The target is a DUF433 domain-containing protein from Planctomycetota.

Target sequence: MTTKPTDNSAIELRTNRGGDLRAYVRGTRMRVQDIVIRHQRLGDTAEQIALDQESVSLAQVHAALAYYFENPEAIQKMIREDEEFTARMMSTDLPIAGSPPSHPV

Starting minibinder sequence: MKEKELEKELKKEAEDIIKILAKKLGISPKELKKIISKGFLKDFKNNPEKVISKVKDNIDLIIWALSKKLKNQ

Structure prediction before any mutation:
Amino acid sequence: MTTKPTDNSAIELRTNRGGDLRAYVRGTRMRVQDIVIRHQRLGDTAEQIALDQESVSLAQVHAALAYYFENPEAIQKMIREDEEFTARMMSTDLPIAGSPPSHPV
Amino acid sequence: MKEKELEKELKKEAEDIIKILAKKLGISPKELKKIISKGFLKDFKNNPEKVISKVKDNIDLIIWALSKKLKNQ
Repeated sequence: MTTKPTDNSAIELRTNRGGDLRAYVRGTRMRVQDIVIRHQRLGDTAEQIALDQESVSLAQVHAALAYYFENPEAIQKMIREDEEFTARMMSTDLPIAGSPPSHPV
Repeated sequence: MKEKELEKELKKEAEDIIKILAKKLGISPKELKKIISKGFLKDFKNNPEKVISKVKDNIDLIIWALSKKLKNQ
């Protein structure tokens, strides 16, 4: 059985302004990772996502989810990269307080 | 001339991003810069295109995370 999508015409890879490769719903600014986060982590149904996001149809939401299930490691890496960026934005620049060096030199 | 004008426009856009984030959070840009790491602010200065792209693409996530940090102060 050969139901694996090898050319998902509803989804395209584009290099964004910052030079990072991301997966998008074709013709829109909606990223596959945005849909994945809402569906997989926030528990929104595909129908809720489509109703909330005028730029994408229900069929396109399902195409994005299918792309994710065929490429889970790639999409998870993109999500992780953006989460790490956000975490760096929030981190303190102070030295580690309350954890002195275990080996003084 | 064009490179200096682009550089100036990018720095203005980066400052506008700070203002947009501050407005969405209901705080001043000065207060926002206090809660953002110095290393991140350096990234704004050194590579504004990358930072602008990441902020614009992830604005809802960033607002959520900054809101949580403000509540924990």

All structures and binding effects here are predicted by computer, not measured experimentally.

Problem: In the binder's fourth helix, L61 rests against target E83 and T86. Is predicted binding worse or better with L to Y at position 61?

Solution: Better, and this variant becomes the incumbent, the best design so far. Y61 keeps those contacts and reaches target P100, probably because its larger ring spans more surface.

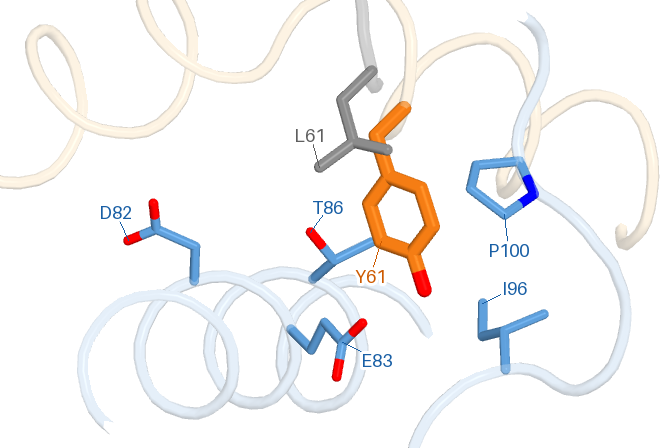
L to Y at position 61, old side chain gray and new orange, with target E83, T86 and P100 in blue. In every panel, a dashed line is a polar contact in that particular model; the discussion ignores those that don't recur across predictions.

Problem: Binder K54, in helix 4, forms salt bridges with target D20 and D82, lies against F85 and sits near R22. Is binding predicted to improve with K to R at position 54?

Solution: No, it worsens. R54 loses the D82 bridge and approaches target R88 as well as R22. Its bulkier tip may place the positive charge less favorably.

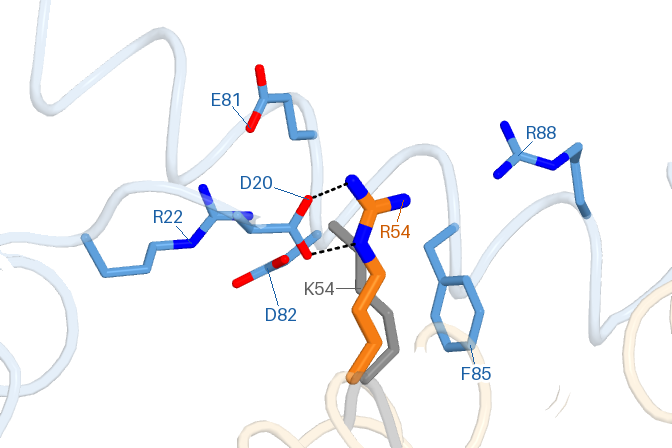
K to R at position 54, with target D20, R22, D82 and R88.

Problem: Binder I35 (helix 2) grazes target M89. In helix 4, S53 contacts R17 and hydrogen-bonds to the G18 backbone, while K69 contacts M90 and bonds to its backbone. For tighter binding, is I to R at position 35, S to N at 53 and K to E at 69 worth synthesizing?

Solution: No, predicted binding is far worse. No reliable complex emerges, and the changes cannot be judged separately.

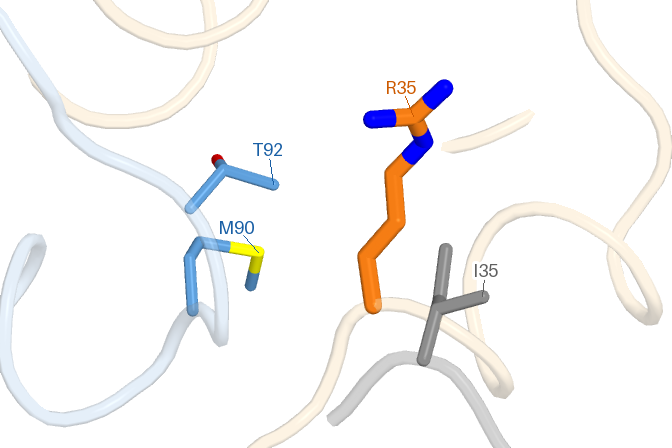
I to R at position 35, with target M90 and T92.

Problem: Binder E49, in helix 4, forms a salt bridge with target R17. Does E to I at position 49 weaken or strengthen the predicted grip?

Solution: Neither, so the incumbent stays. I49 lies against R17, and nonpolar contact may offset the lost charge pair.

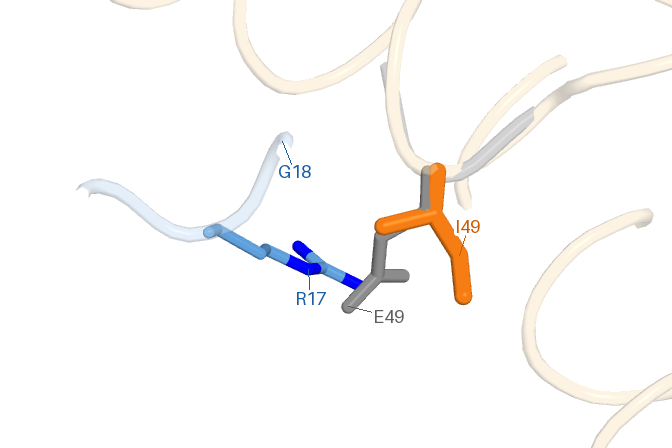
E to I at position 49, with target R17 and G18.

Problem: In a binder loop, I36 contacts target M89, while S37 hydrogen-bonds to the R88 and M89 backbones and touches S91. S53 meets R17 and G18. True or false: I to V at position 36, S to P at 37 and S to H at 53 loosen predicted binding.

Solution: True, greatly, and no dependable pose is found. Proline cannot donate a backbone hydrogen bond, and histidine may crowd position 53, but neither is isolated.

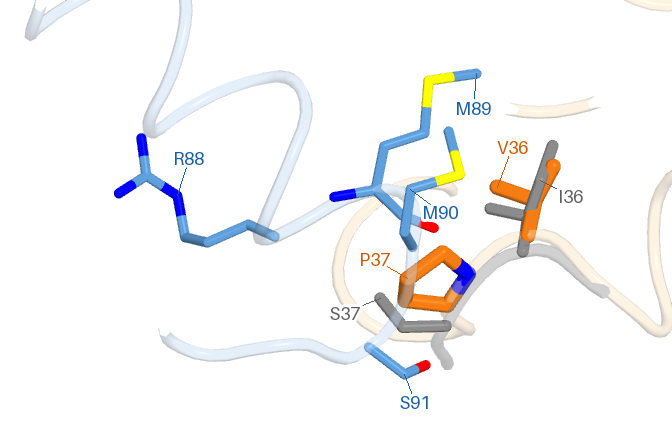
I to V at position 36 and S to P at 37, overlaid on the earlier pose, with target R88 and M89.

Problem: Binder E13 (helix 1) pairs with target R17, K50 (helix 4) pairs with D20, and both K50 and S53 bond to the G18 backbone. Is predicted binding worse or better with E to Y at position 13, K to H at 50 and S to Y at 53?

Solution: Far worse. Y13 has no lasting contact, H50 retains only its G18 bond, and Y53 touches R17 and G18 without hydrogen bonding. The combined polar losses probably explain it.

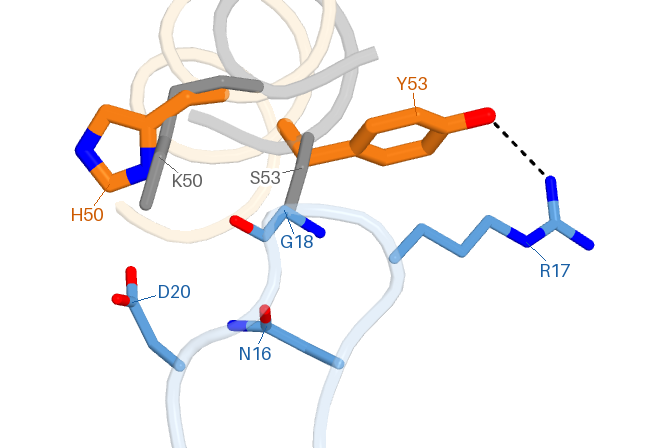
K to H at position 50 and S to Y at 53, with target R17, G18 and D20.

Problem: Binder S37 bonds to the target's R88 and M89 backbones. In helix 4, I62 contacts T86 and M89, and L66 contacts M90. Does predicted binding improve with S to K at position 37, I to V at 62 and L to V at 66?

Solution: No, it is about the same, and the incumbent stays. K37 loses steady contact, V62 keeps T86 and V66 keeps M90. Binder I36 shifts to M90 and V55 from F85 to M89, which may compensate, although D57 loses its bond to N16.

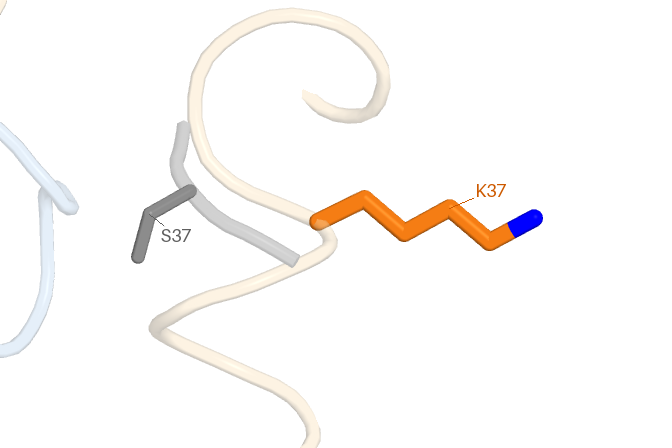
S to K at position 37, with the old binder overlaid on the new pose.

Problem: Binder L10 (helix 1) brushes target R17, N58 (helix 4) hydrogen-bonds to R31 and D82, and L66 contacts M90. Is L to Q at position 10, N to H at 58 and L to M at 66 worth making?

Solution: No, it is expected to bind far worse, with no trustworthy pose. Disturbing the N58 bonds is a plausible cause, though this round cannot establish it.

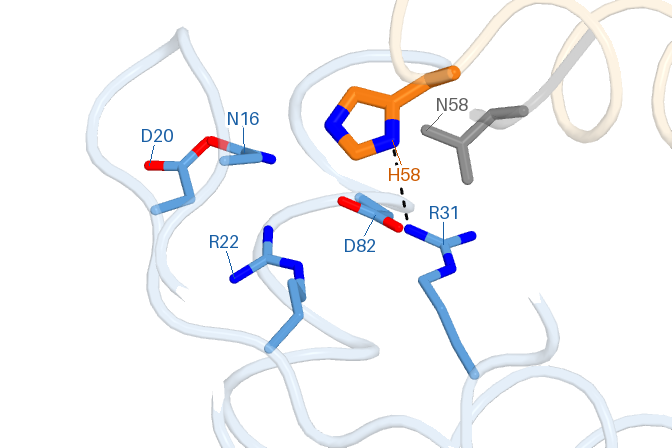
N to H at position 58, with target R31 and D82.

Problem: Binder S53 holds target R17 and G18, N58 holds R31 and D82, and L66 touches M90. Do S to T at position 53, N to K at 58 and L to G at 66 weaken or strengthen the modelled grip?

Solution: They weaken it sharply, leaving the pose unresolved. Lysine could repel R31, glycine could destabilize the helix, and branched threonine may fit poorly.

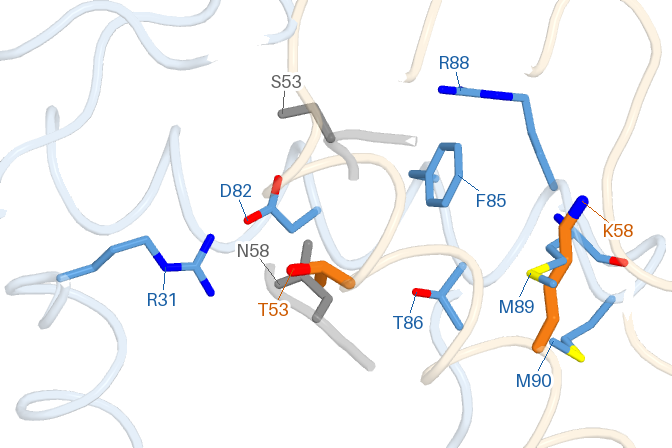
S to T at position 53 and N to K at 58, overlaid on the earlier pose, with target R31, D82 and F85.

Problem: Binder E49 pairs with target R17, D60 (helix 4) skims P101 and H103, and Y61 covers E83, T86 and P100. True or false: E to K at position 49, D to L at 60 and Y to M at 61 loosen predicted binding.

Solution: True. K49 touches R17, L60 makes no lasting contact, and M61 misses P100. Both the like charge near R17 and the lost ring may contribute.

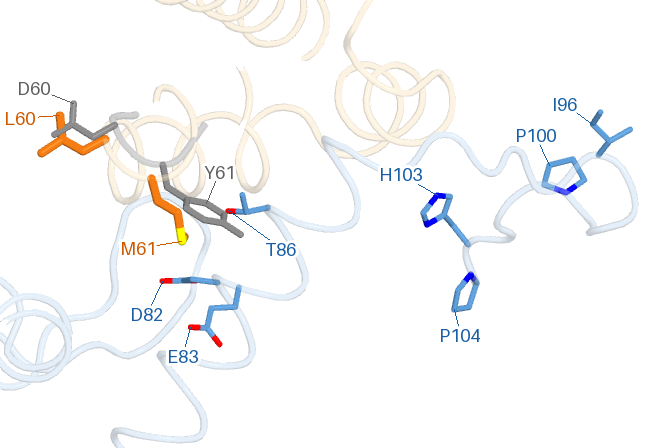
D to L at position 60 and Y to M at 61, with target E83, T86 and P100.

Problem: Binder I36 contacts target M89, D43 (helix 3) has no stable partner in the incumbent, and K69 contacts and hydrogen-bonds to M90. Is predicted binding worse or better with I to L at position 36, D to Q at 43 and K to F at 69?

Solution: Better, and all three are carried forward. L36 keeps M89, Q43 grazes F85, and F69 lies against M90 without the hydrogen bond. An aromatic ring suits methionine, but the credit belongs to the set.

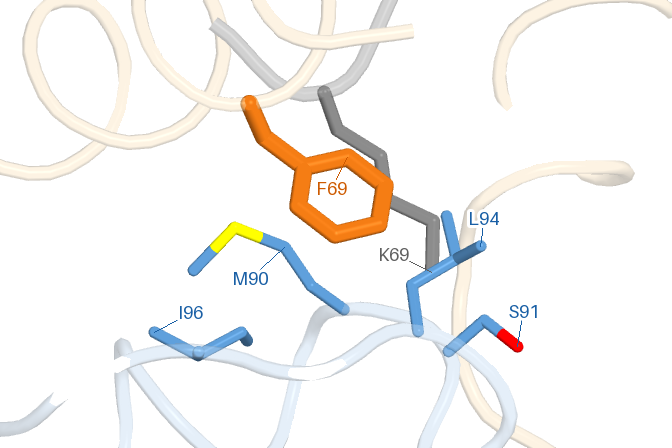
K to F at position 69, with target M90 and S91.

Problem: Binder S37 bonds to the target's R88 and M89 backbones, S53 bonds to G18, and F69 covers M90. Does predicted binding improve with S to N at position 37, S to K at 53 and F to R at 69?

Solution: No, it is far worse, with no reliable pose. Lysine beside R17 and the loss of the ring are possible causes.

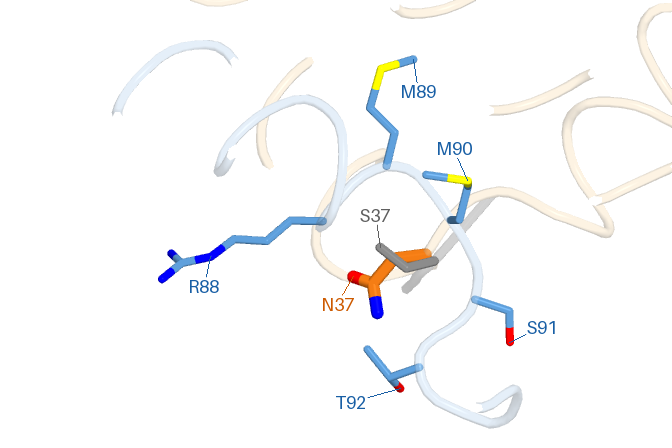
S to N at position 37, overlaid on the earlier pose, with target R88, M89 and S91.

Problem: Binder L36 contacts target M89. In helix 4, K56 sits near the like-charged R17, and F69 contacts M90. Is L to F at position 36, K to P at 56 and F to P at 69 worth synthesizing?

Solution: No, computed binding falls steeply and no convincing complex forms. The prolines probably disrupt the main binding helix, obscuring any effect of F36.

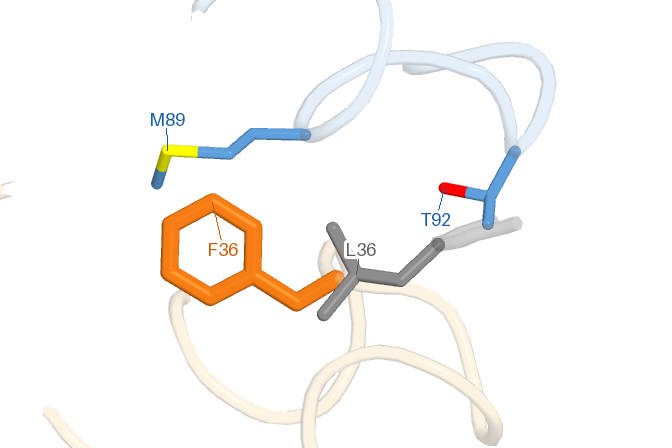
L to F at position 36, with target M89 and T92.

Problem: Binder K50 bonds to the target's G18 backbone and pairs with D20. Does K to Q at position 50 weaken or strengthen the predicted grip?

Solution: Neither, and the incumbent stands. Q50 only brushes those residues, while binder Y61 gains contact with target H103. The lysine's bonds appear dispensable here.

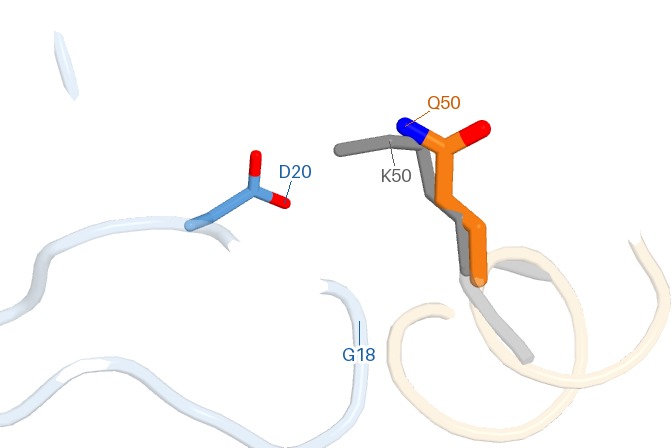
K to Q at position 50, with target G18 and D20.

Problem: Binder K12 (helix 1) and F44 (helix 3) have no steady target contacts, while E49 touches and pairs with R17. True or false: K to L at position 12, F to M at 44 and E to I at 49 loosen predicted binding.

Solution: False; it tightens, and this becomes the incumbent. I49 rests on R17, while L12 and M44 still lack steady contacts. Since I49 alone was neutral earlier, the contacts do not explain the gain.

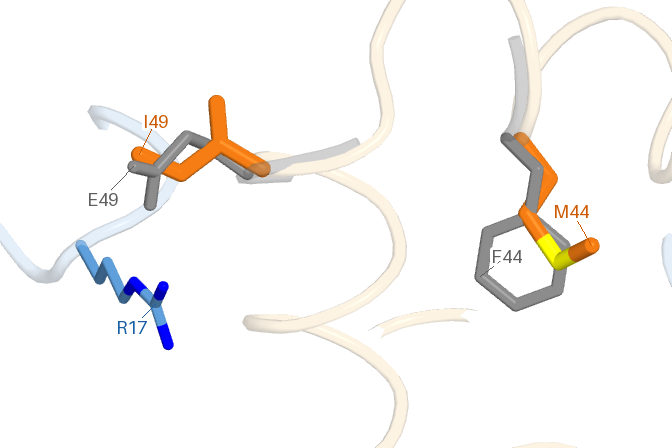
F to M at position 44 and E to I at 49, with target R17.

Problem: Binder I52, in helix 4, only grazes target R17. Is predicted binding worse or better with I to P at position 52?

Solution: Far worse, with no dependable pose. So little contact is at stake that a kinked helix is the likelier explanation.

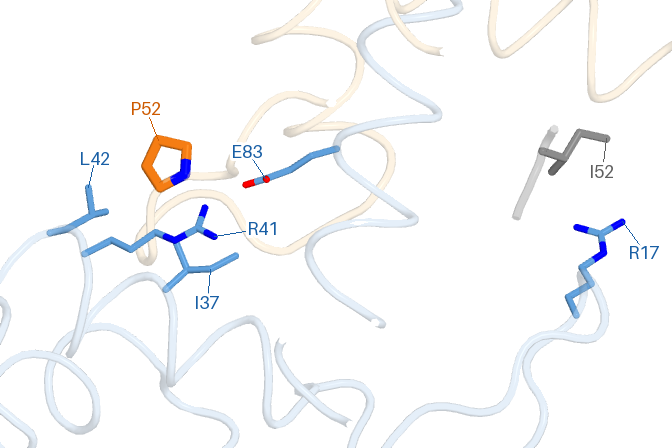
I to P at position 52, overlaid on the earlier pose, with target R17 among those drawn.

Problem: Binder N58 hydrogen-bonds to target R31 and lies against D82. Does predicted binding improve with N to H at position 58?

Solution: No, it is far worse, and the pose becomes uncertain. This isolates a change from round 8 and suggests that the small amide fits between R31 and D82 where a ring cannot.

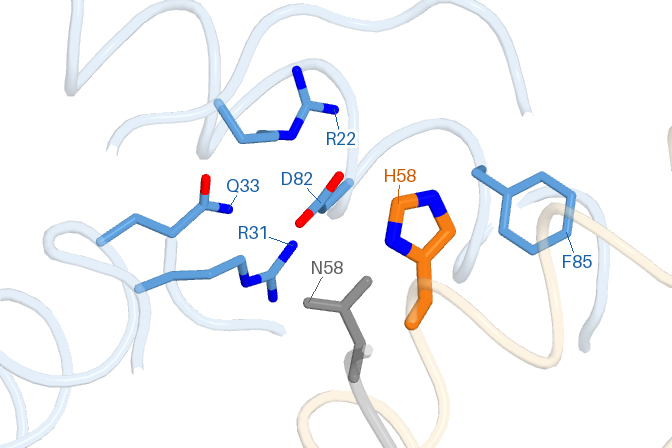
N to H at position 58, with target R31 and D82.

The best design comes from round 15 and carries L12, L36, Q43, M44, I49, Y61 and F69. It has a confidently modelled interface and is predicted to bind far better than the start.

Final sequence: MKEKELEKELKLEAEDIIKILAKKLGISPKELKKILSKGFLKQMKNNPIKVISKVKDNIDYIIWALSKFLKNQ

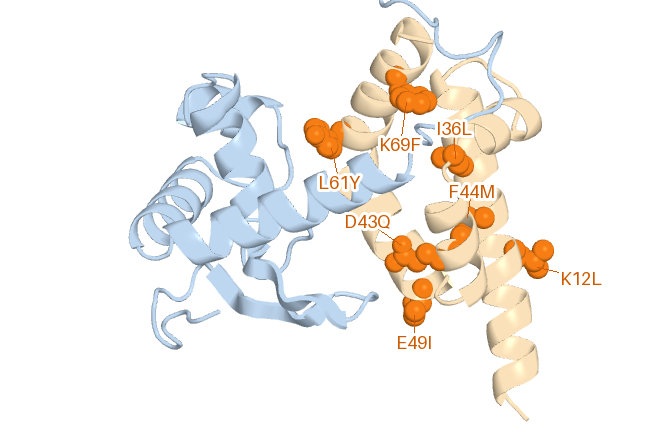
The final complex, target pale blue and binder pale orange, with changed side chains as orange spheres.

The predictions favor an unbroken fourth helix with a precise polar center: binder N58 between target R31 and D82, and K54 bridging D20 and D82. They also favor the small S53 against R17 and G18. Every variant replacing it fares far worse, although always with other changes.

Beside this center, the modelled interface relies on nonpolar and aromatic side chains. Binder Y61 covers target E83 and T86, F40, V51 and V55 meet F85, and L36, I62, L66 and F69 cover M89 and M90. There is latitude at position 49 for glutamate or isoleucine, and at 50 for lysine or glutamine. The predictions argue against proline in helix 4, arginine at 54, histidine at 58 and, more tentatively, added positive charge near target R17.